# A nanobody against a bacterial DUF1801 domain-containing protein

Our target is a bacterial DUF1801 domain-containing protein: MELTEYLANIPKSRKSRFESIRKRIKILYLKAKESMRYKMPTYEFAEGWVALANQKSYISLYTCSFAHIAEFKDKHGTIKTGRGCINFRDRDEIPLTDLDSVIQSAMEFRH

Our starting nanobody, numbered sequentially along its chain, is: EVQLVESGGGLVQAGGSLRLSCVASGITDDDDQLAWYRQPPGNERDWVATIYLDIKAYADSVKGRFTVSRDNAKNTLYLQMNSLEPEDTATYYCWDLDNRIWGQGTLVTVSS

Predicted complex (target, then binder):
């Protein structure tokens, strides 16, 4: 699936929320490559990356490890997380400024 | 080795202006992504502005008041700060994303 088609398929009820996170990533990392590498919008700079997905029940921000999201989870304990992802349910308020540190940690990470 | 040194900070009254400079020593590429961050007293470091080539982006809190620019011949990044508010009080840092280098910071204090 091409990026344009993926974005067009995001439900109307989620489009503004999805775009708010996507725009934040792109503003912070103007050099980042945007692609469909992991079958979802993926943002890469050097070895670092994040990916942003429209899932069935939530919007997921993916990183390579829990280390990038641990501090966010401590501050926002009611927002669901996985091993390296944050899952924003439709009822969750997205704390965009608090995502900056998650995005920075993941995008600037050296493997 | 690349090093970044900020200057131009100081005490200014609300409504005033300051221009910060960040001079890079060593070899830098004209296409590095550069940024300004600030750390208010007792708070985390916050993103302020970014420049990559001729593309500029700003935090909402400074948009319309601050202007980022660079002079590649001088290896210098600038932040022109107008209409300063007490909430702009912070240590300002420059950041070179490609080299992953921070400057040491310059203190800006905006008094009412």
């Amino acid at each position: 699936m091409e990026l344009t088609e993926y974005l067009a398929n995001i439900p109307k009820s989620r489009k503004s929320r999805f775009e708010s996170i996507r725009k934040r990533i792109k503003i912070l990392y103007l050099k980042a490559k945007e692609s469909m590498r992991y079958k979802m919008p993926t943002y890469e700079f050097a070895e670092g990356w994040v990916a942003l997905a429209n899932q069935k029940s939530y919007i997921s921000l993916y990183t390579c490890s829990f280390a990038h999201i641990a501090e966010f989870k401590d501050k926002h304990g009611t927002i669901k997380t996985g091993r390296g992802c944050i899952n924003f349910r439709d009822r969750d308020e997205i704390p965009l400024t608090d995502l900056d540190s998650v995005i920075q940690s993941a995008m600037e990470f050296r493997h | 080795e690349v090093q970044l040194v900020e200057s131009g900070g100081g005490l200014v009254q609300a409504g005033g202006s300051l221009r910060l400079s960040c001079v890079a020593s060593g070899i830098t590429d004209d296409d590095d992504q550069l940024a300004w961050y600030r750390q208010p007293p007792g708070n985390e470091r916050d993103w302020v502005a970014t420049i990559y080539l001729d593309i500029k982006a700003y935090a909402d809190s400074v948009k319309g008041r601050f202007t980022v620019s660079r002079d590649n011949a001088k290896n210098t990044l600038y932040l022109q700060m107008n209409s300063l508010e007490p909430e702009d009080t912070a240590t300002y840092y420059c950041w070179d994303l490609d080299n992953r280098i921070w400057g040491q910071g310059t203190l800006v204090t905006v008094s009412s």

Every structure and binding outcome I describe is computed rather than measured.

## The CDR3 and CDR2 loops

In step 1, p.Trp95Met appears to improve predicted binding to the target. The binder's Trp95, in CDR3, only grazes target Glu108, whereas methionine packs against it, and binder Leu97 gives up its own contact there. A flexible side chain may fit this spot more easily than a rigid double ring. This design becomes the reference, the best so far and the one we build on.

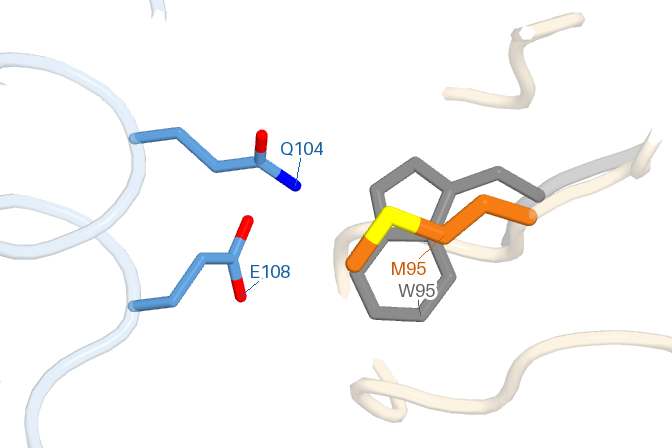
Here is p.Trp95Met, with the old side chain in gray, the new one in orange, and target Gln104 and Glu108 in blue. In every panel, a dashed line is a polar contact in that particular model; the text goes by what most predictions agree on, which may be fewer bonds.

The short version for step 2, p.Ala57Tyr + p.Asn99Arg: likely much worse binding. In CDR2, Tyr57 keeps alanine's contact with target Ile27 and adds Leu30, while in CDR3, Arg99 loses asparagine's faint touch on target Arg110. Binder Gln33 and Thr50 also lose some packing. We cannot divide the blame from this pair alone, and the reference stays.

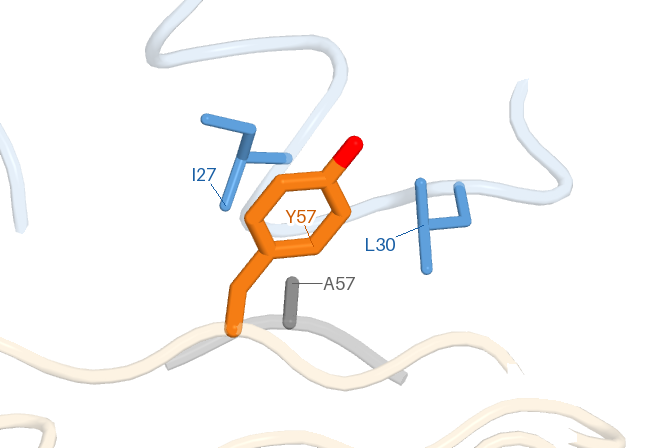
This is p.Ala57Tyr beside target Ile27 and Leu30.

For binding to the target, step 3, p.Tyr52Asp + p.Asp98Pro, is predicted to be highly detrimental. In the reference, CDR2's Tyr52 lies against target Leu30 and Lys31, and CDR3's Asp98 forms a salt bridge with that same lysine. The variant cannot be placed reliably on the target, plausibly because Lys31 loses two partners at once.

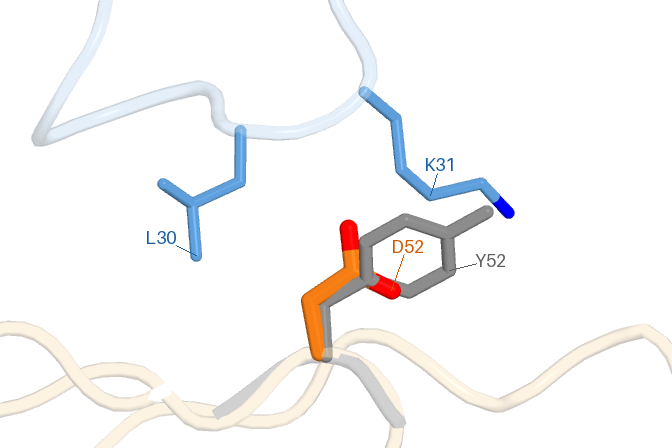
We see p.Tyr52Asp laid onto the reference pose, with target Leu30 and Lys31.

Status of p.Arg100His, step 4: predicted affinity diminished versus the reference. The binder's Arg100, in CDR3, makes a salt bridge with target Glu108 and a hydrogen bond to its backbone, while resting against the like-charged target Arg110. Histidine still packs and hydrogen-bonds with Glu108, but the salt bridge and the Arg110 contact go, which may be the cost in this particular design.

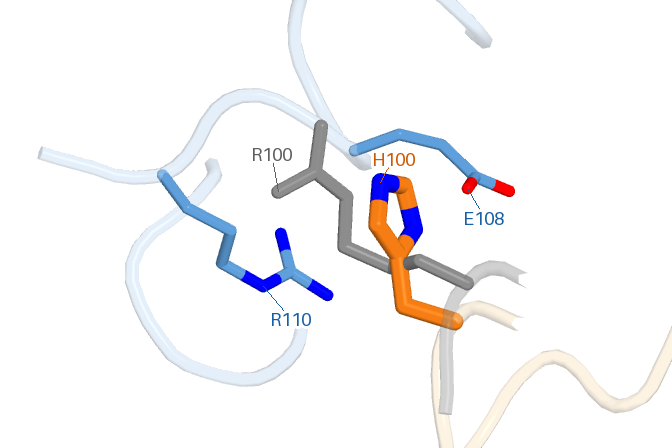
Here p.Arg100His appears with target Glu108 and Arg110.

In step 5, p.Ile55Phe + p.Arg100Leu appears to impair modelled binding severely. CDR2's Ile55 ordinarily touches target Leu30, and the variant yields no dependable complex. Leucine cannot reproduce arginine's polar bonds to target Glu108, and phenylalanine may crowd Leu30, so either substitution could be responsible.

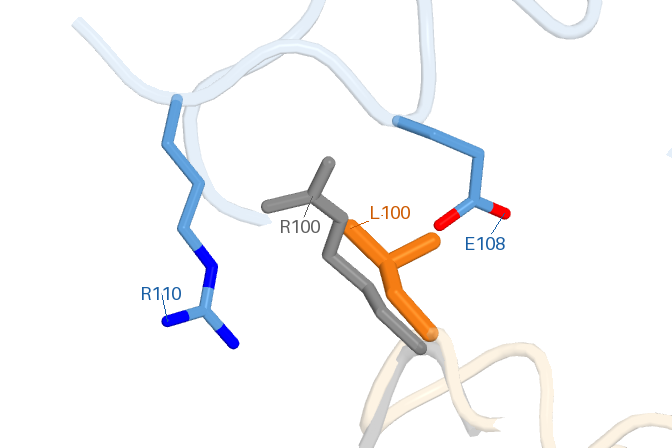
This is p.Arg100Leu on the reference pose, with target Glu108 and Arg110.

The short version for step 6, p.Asn99Arg alone: likely worse binding. Both asparagine and arginine merely brush target Arg110, so the contacts do not explain the drop. It does suggest that this substitution contributes to the loss in step 2.

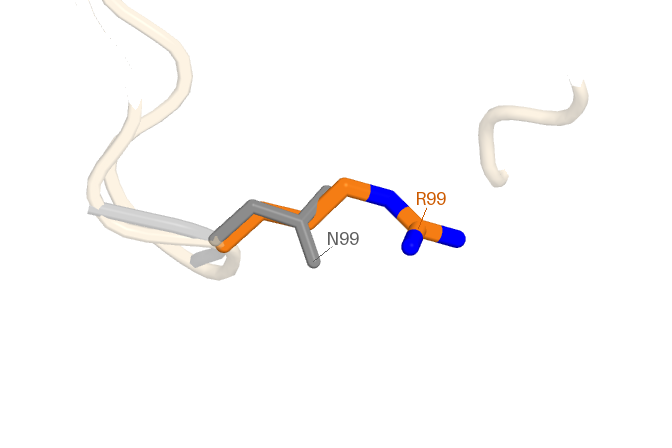
Here is p.Asn99Arg, with no target residue close enough to draw.

## Target Ile27 to Lys31, and the Glu108 patch

For binding to the target, step 7, p.Ala57Tyr + p.Leu97Val, is predicted to be beneficial. Tyr57 again spans target Ile27 and Leu30, a nonpolar surface that should suit an aromatic ring. In CDR3, the smaller Val97 keeps target Tyr29 but releases Phe45. Elsewhere, binder Gln33 trades some packing for a hydrogen bond to the backbone of target Ile27. Framework residues Glu44 and Asp46 reach target Ser101 and Thr97, respectively, while binder Tyr37 loses its packing against target Gln104. The credit belongs to the pair, and both substitutions enter the reference.

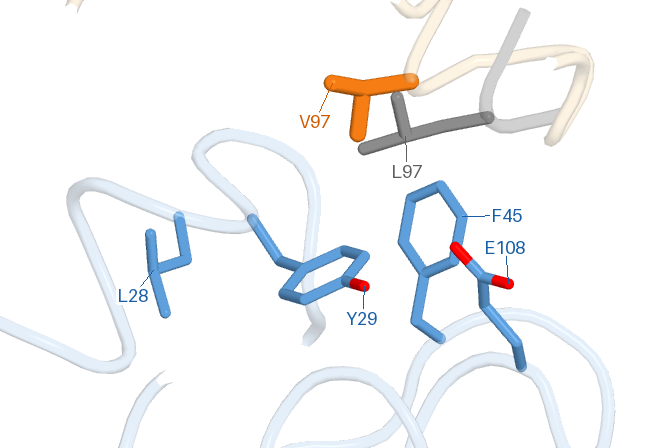
We see p.Leu97Val among target Leu28, Tyr29, Phe45 and Glu108.

Status of p.Gln33Trp + p.Tyr52Gly, step 8: predicted affinity sharply diminished, with no trustworthy binding arrangement. The reference's Gln33, in CDR1, hydrogen-bonds to the backbone of target Ile27, Leu28 and Leu30. Tryptophan lacks the amide for such a network, and glycine removes the ring covering target Leu30 and Lys31. Either loss could matter.

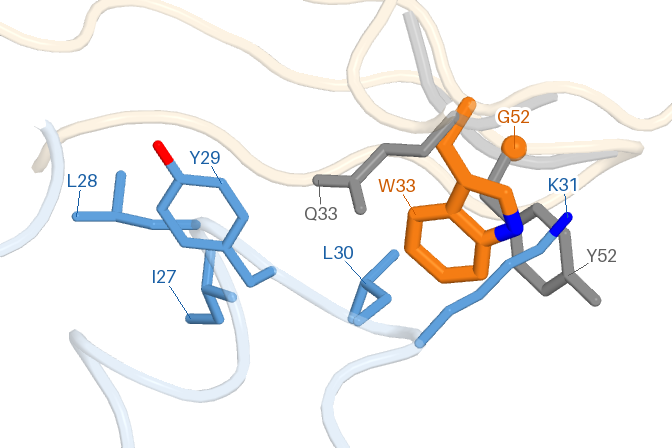
Here p.Gln33Trp + p.Tyr52Gly is laid onto the reference pose, along target Ile27 through Lys31.

In step 9, p.Tyr57Glu + p.Met95Trp appears to impair predicted binding. Glu57 holds target Ile27 but lets go of Leu30, and the framework contacts with target Ser101 and Thr97 disappear. Trp95 actually packs against target Glu108, which methionine now only skims, and binder Val97 gains target Phe45. Those additions seem not to compensate. Step 1 casts suspicion on tryptophan, but a charge on a nonpolar patch may hurt too.

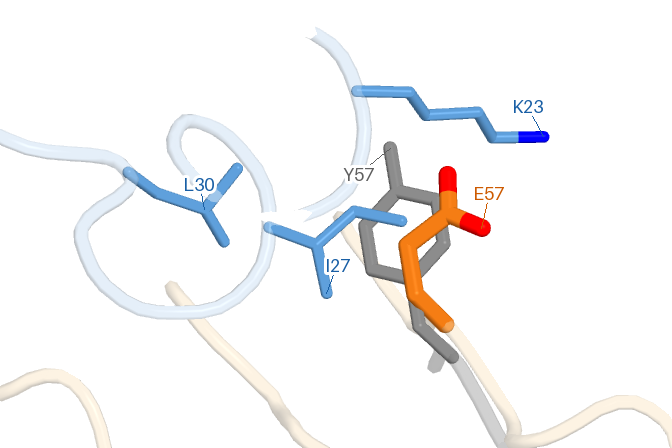
This is p.Tyr57Glu with target Lys23, Ile27 and Leu30.

The short version for step 10, p.Asp98Gly + p.Arg100Ser: likely far worse binding. Glycine removes the salt bridge to target Lys31. Serine shortens a side chain that, in the present reference, lies against target Phe45, Glu108 and Arg110, though without its earlier salt bridge. No convincing complex emerges, so we have no new contacts to inspect.

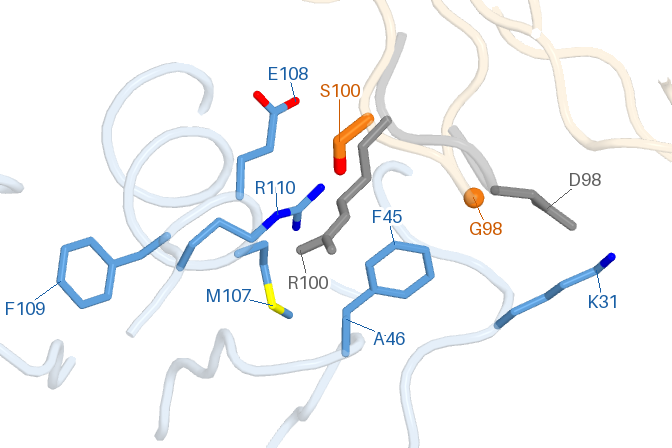
We see p.Asp98Gly + p.Arg100Ser on the reference pose, near target Lys31, Phe45, Glu108 and Arg110.

For binding to the target, step 11, p.Thr50Ala + p.Tyr52Trp, is computed to be strongly detrimental, leaving the binder's position uncertain. CDR2's Thr50 has only glancing contact with target Ile27 and Leu30, while Tyr52 packs against target Leu30 and Lys31. Perhaps a larger ring does not fit there, although the threonine may matter more than its contacts suggest.

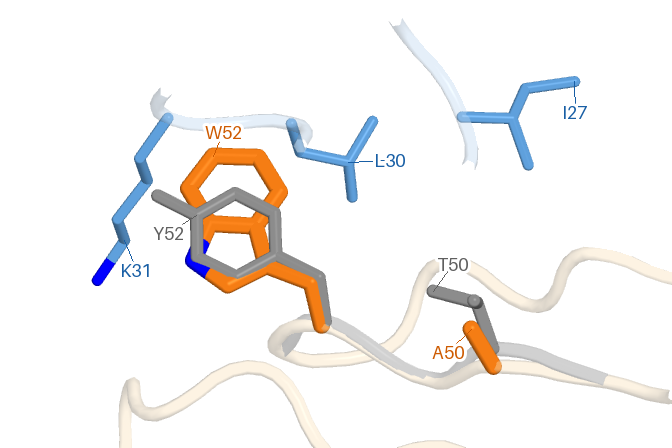
Here p.Thr50Ala + p.Tyr52Trp is overlaid on the reference pose, with target Ile27, Leu30 and Lys31.

## The rim of the interface

Status of p.Asp29Ser + p.Ile55Glu, step 12: predicted affinity improved over the reference. Neither binder position, 29 in CDR1 or 55 in CDR2, holds a lasting contact with the target in the reference or the variant. The one gain is that binder Met95 settles against target Glu108 again. The contacts give no direct explanation, but we carry both substitutions forward.

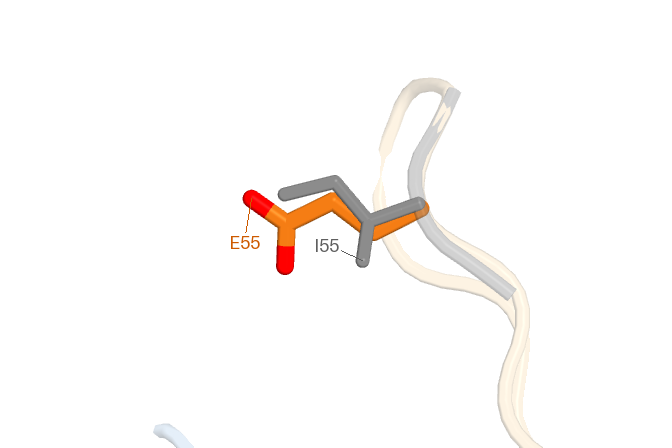
This is p.Ile55Glu, with no target residue near enough to show.

In step 13, p.Asp32Asn + p.Arg100Ser appears to have essentially no effect on predicted binding. CDR1's position 32 grazes target Lys31 either way. Ser100 exchanges arginine's broad packing for a hydrogen bond to target Glu108, while binder Met95 and Trp102 lose their hold on that glutamate. Removing a positive charge beside target Arg110 may offset those losses. We keep the reference, and the glycine now looks the likelier culprit in step 10.

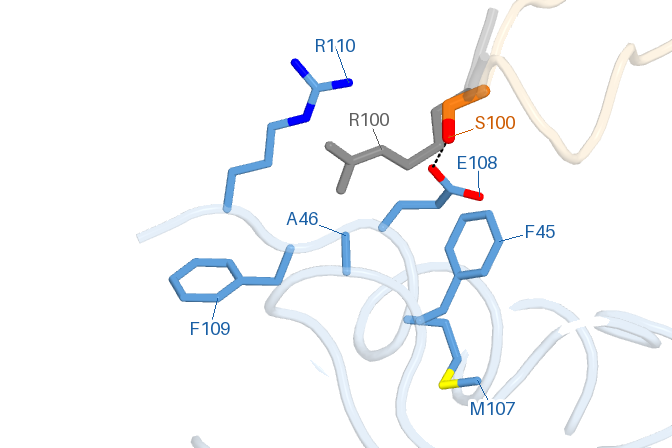
Here is p.Arg100Ser, with target residues including Phe45, Glu108 and Arg110.

## Facing target Leu30 and Lys31

The short version for step 14, p.Thr50Tyr + p.Tyr52Glu: likely much worse binding, with no reliable placement. A bulky ring replaces the small threonine near target Ile27 and Leu30, and a carboxylate replaces the ring on target Leu30 and Lys31. As in step 3, an acid near the lysine does not rescue the pair, perhaps because position 52 is needed for packing.

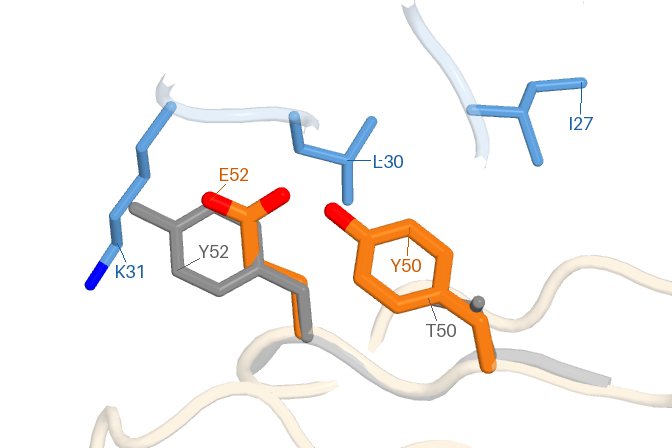
We see p.Thr50Tyr + p.Tyr52Glu on the reference pose, beside target Ile27, Leu30 and Lys31.

For binding to the target, step 15, p.Asp98Leu + p.Asn99Phe, is expected to be very detrimental. Two polar CDR3 residues become hydrophobic, and the complex is no longer well defined. Leucine resembles aspartate in shape but cannot form a salt bridge with target Lys31. That probably matters more than Asn99's slight contact with target Arg110.

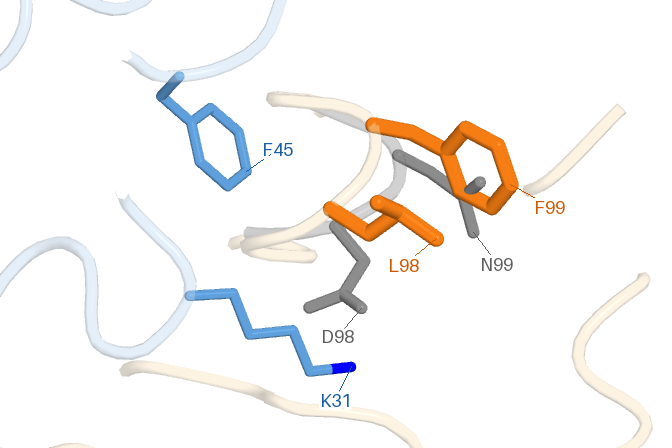
This is p.Asp98Leu + p.Asn99Phe laid onto the reference pose, with target Lys31 and Phe45.

Status of p.Asp32Gln + p.Thr50Arg, step 16: predicted affinity greatly diminished. Both original residues make only marginal contact, Asp32 with target Lys31 and Thr50 with target Ile27 and Leu30. With no credible structure for the variant, I can only suggest that a long, charged arginine fits poorly beside that nonpolar patch.

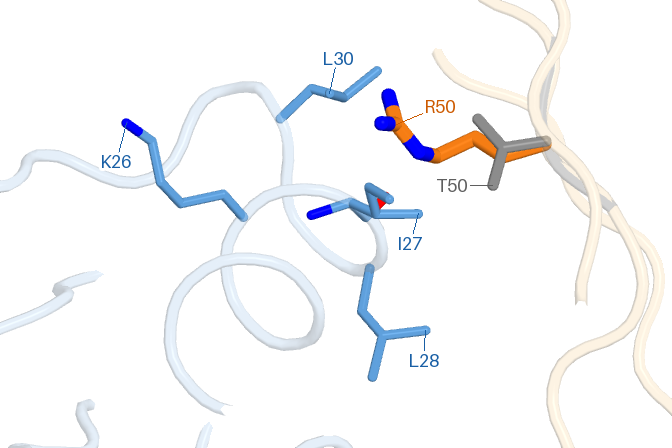
Here p.Thr50Arg sits on the reference pose, near target Lys26, Ile27, Leu28 and Leu30.

In step 17, p.Tyr52Asp + p.Tyr57Phe appears to impair modelled binding drastically, and the binder finds no clear orientation. Phenylalanine retains the ring that Tyr57 lays across target Ile27 and Leu30, whereas aspartate discards the ring on target Leu30 and Lys31. I therefore suspect position 52, though neither substitution is tested alone.

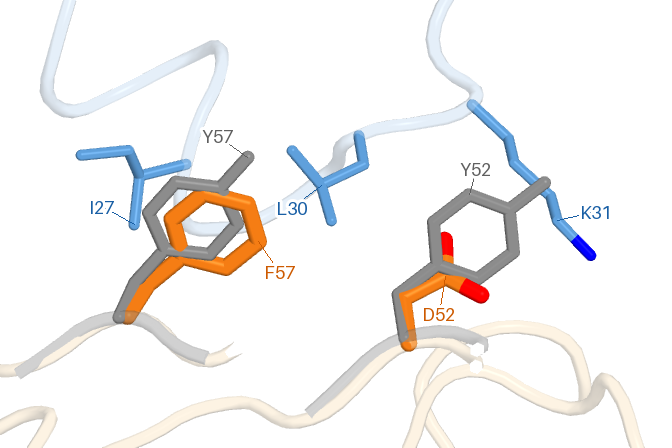
We see p.Tyr52Asp + p.Tyr57Phe overlaid on the reference pose, with target Ile27, Leu30 and Lys31.

The short version for step 18, p.Asp98Asn: likely far worse binding. Asparagine is nearly the size of aspartate and can still hydrogen-bond, but it has no charge to pair with target Lys31. This change alone leaves the complex unresolved, which is our cleanest evidence that the salt bridge matters.

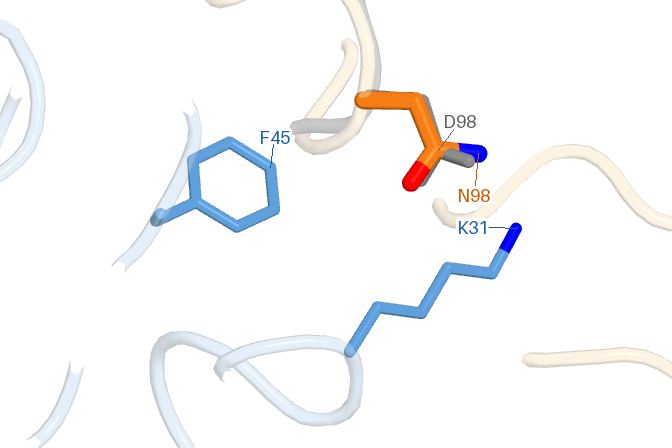
This is p.Asp98Asn on the reference pose, with target Lys31 and Phe45.

For binding to the target, step 19, p.Asp98Glu + p.Arg100Lys, is predicted to be severely detrimental. Both charges survive, yet no secure fit is found. The longer glutamate may misalign with target Lys31, or lysine may sit poorly against target Phae45, Glu108 and Arg110. Preserving charge seems not to be enough.

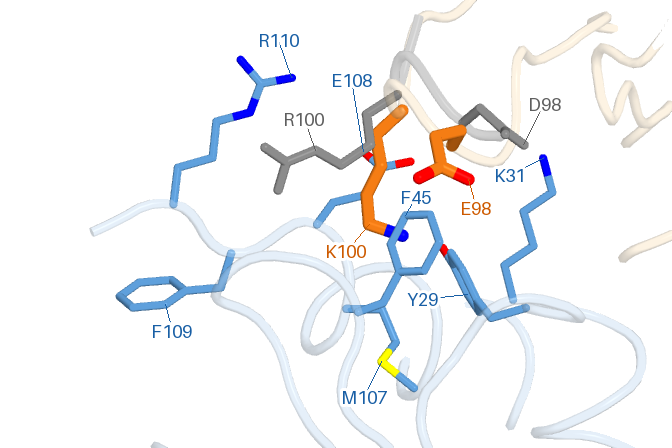
Here p.Asp98Glu + p.Arg100Lys is laid onto the reference pose, near target Lys31, Phae45, Glu108 and Arg110.

## The interface as a whole

The best design is the reference from step 12, carrying p.Asp29Ser + p.Ile55Glu + p.Ala57Tyr + p.Trp95Met + p.Leu97Val. It is predicted to bind far better than the start, through a confidently modelled interface.

Its sequence is: EVQLVESGGGLVQAGGSLRLSCVASGITSDDDQLAWYRQPPGNERDWVATIYLDEKYYADSVKGRFTVSRDNAKNTLYLQMNSLEPEDTATYYCMDVDNRIWGQGTLVTVSS

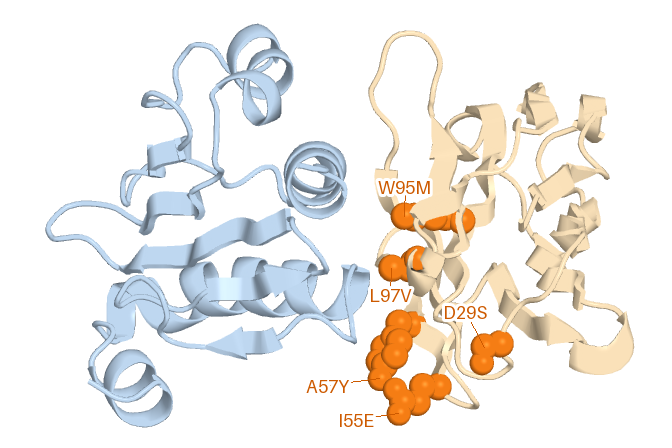
The whole final complex shows the target in pale blue and the binder in pale orange, with side chains that differ from the start as orange spheres.

So what does this target want? Above all, the predictions favor a short, negatively charged aspartate at binder position 98, opposite target Lys31. They also favor Tyr52 against target Leu30 and Lys31, Gln33's amide along the neighbouring target backbone, and a compact Thr50, although those three are only ever changed as part of a pair.

Around that core, they favor a flexible Met95 near target Glu108, and Tyr57 across target Ile27 and Leu30 together with Val97 against target Tyr29 and Phe45. The framework contributes as well, with Trp47 on target Ile27 and Leu28 and Trp102 on target Gln104 and Glu108, though neither is varied. Ser29 and Glu55 help as a pair without steady contact. At binder position 100, arginine does better than histidine, and serine is tolerated alongside Asn32.

Finally, the predictions argue against neutralizing binder Asp98 or putting arginine at position 99, and, more tentatively, against replacing Tyr52 or adding bulk at positions 33 and 50.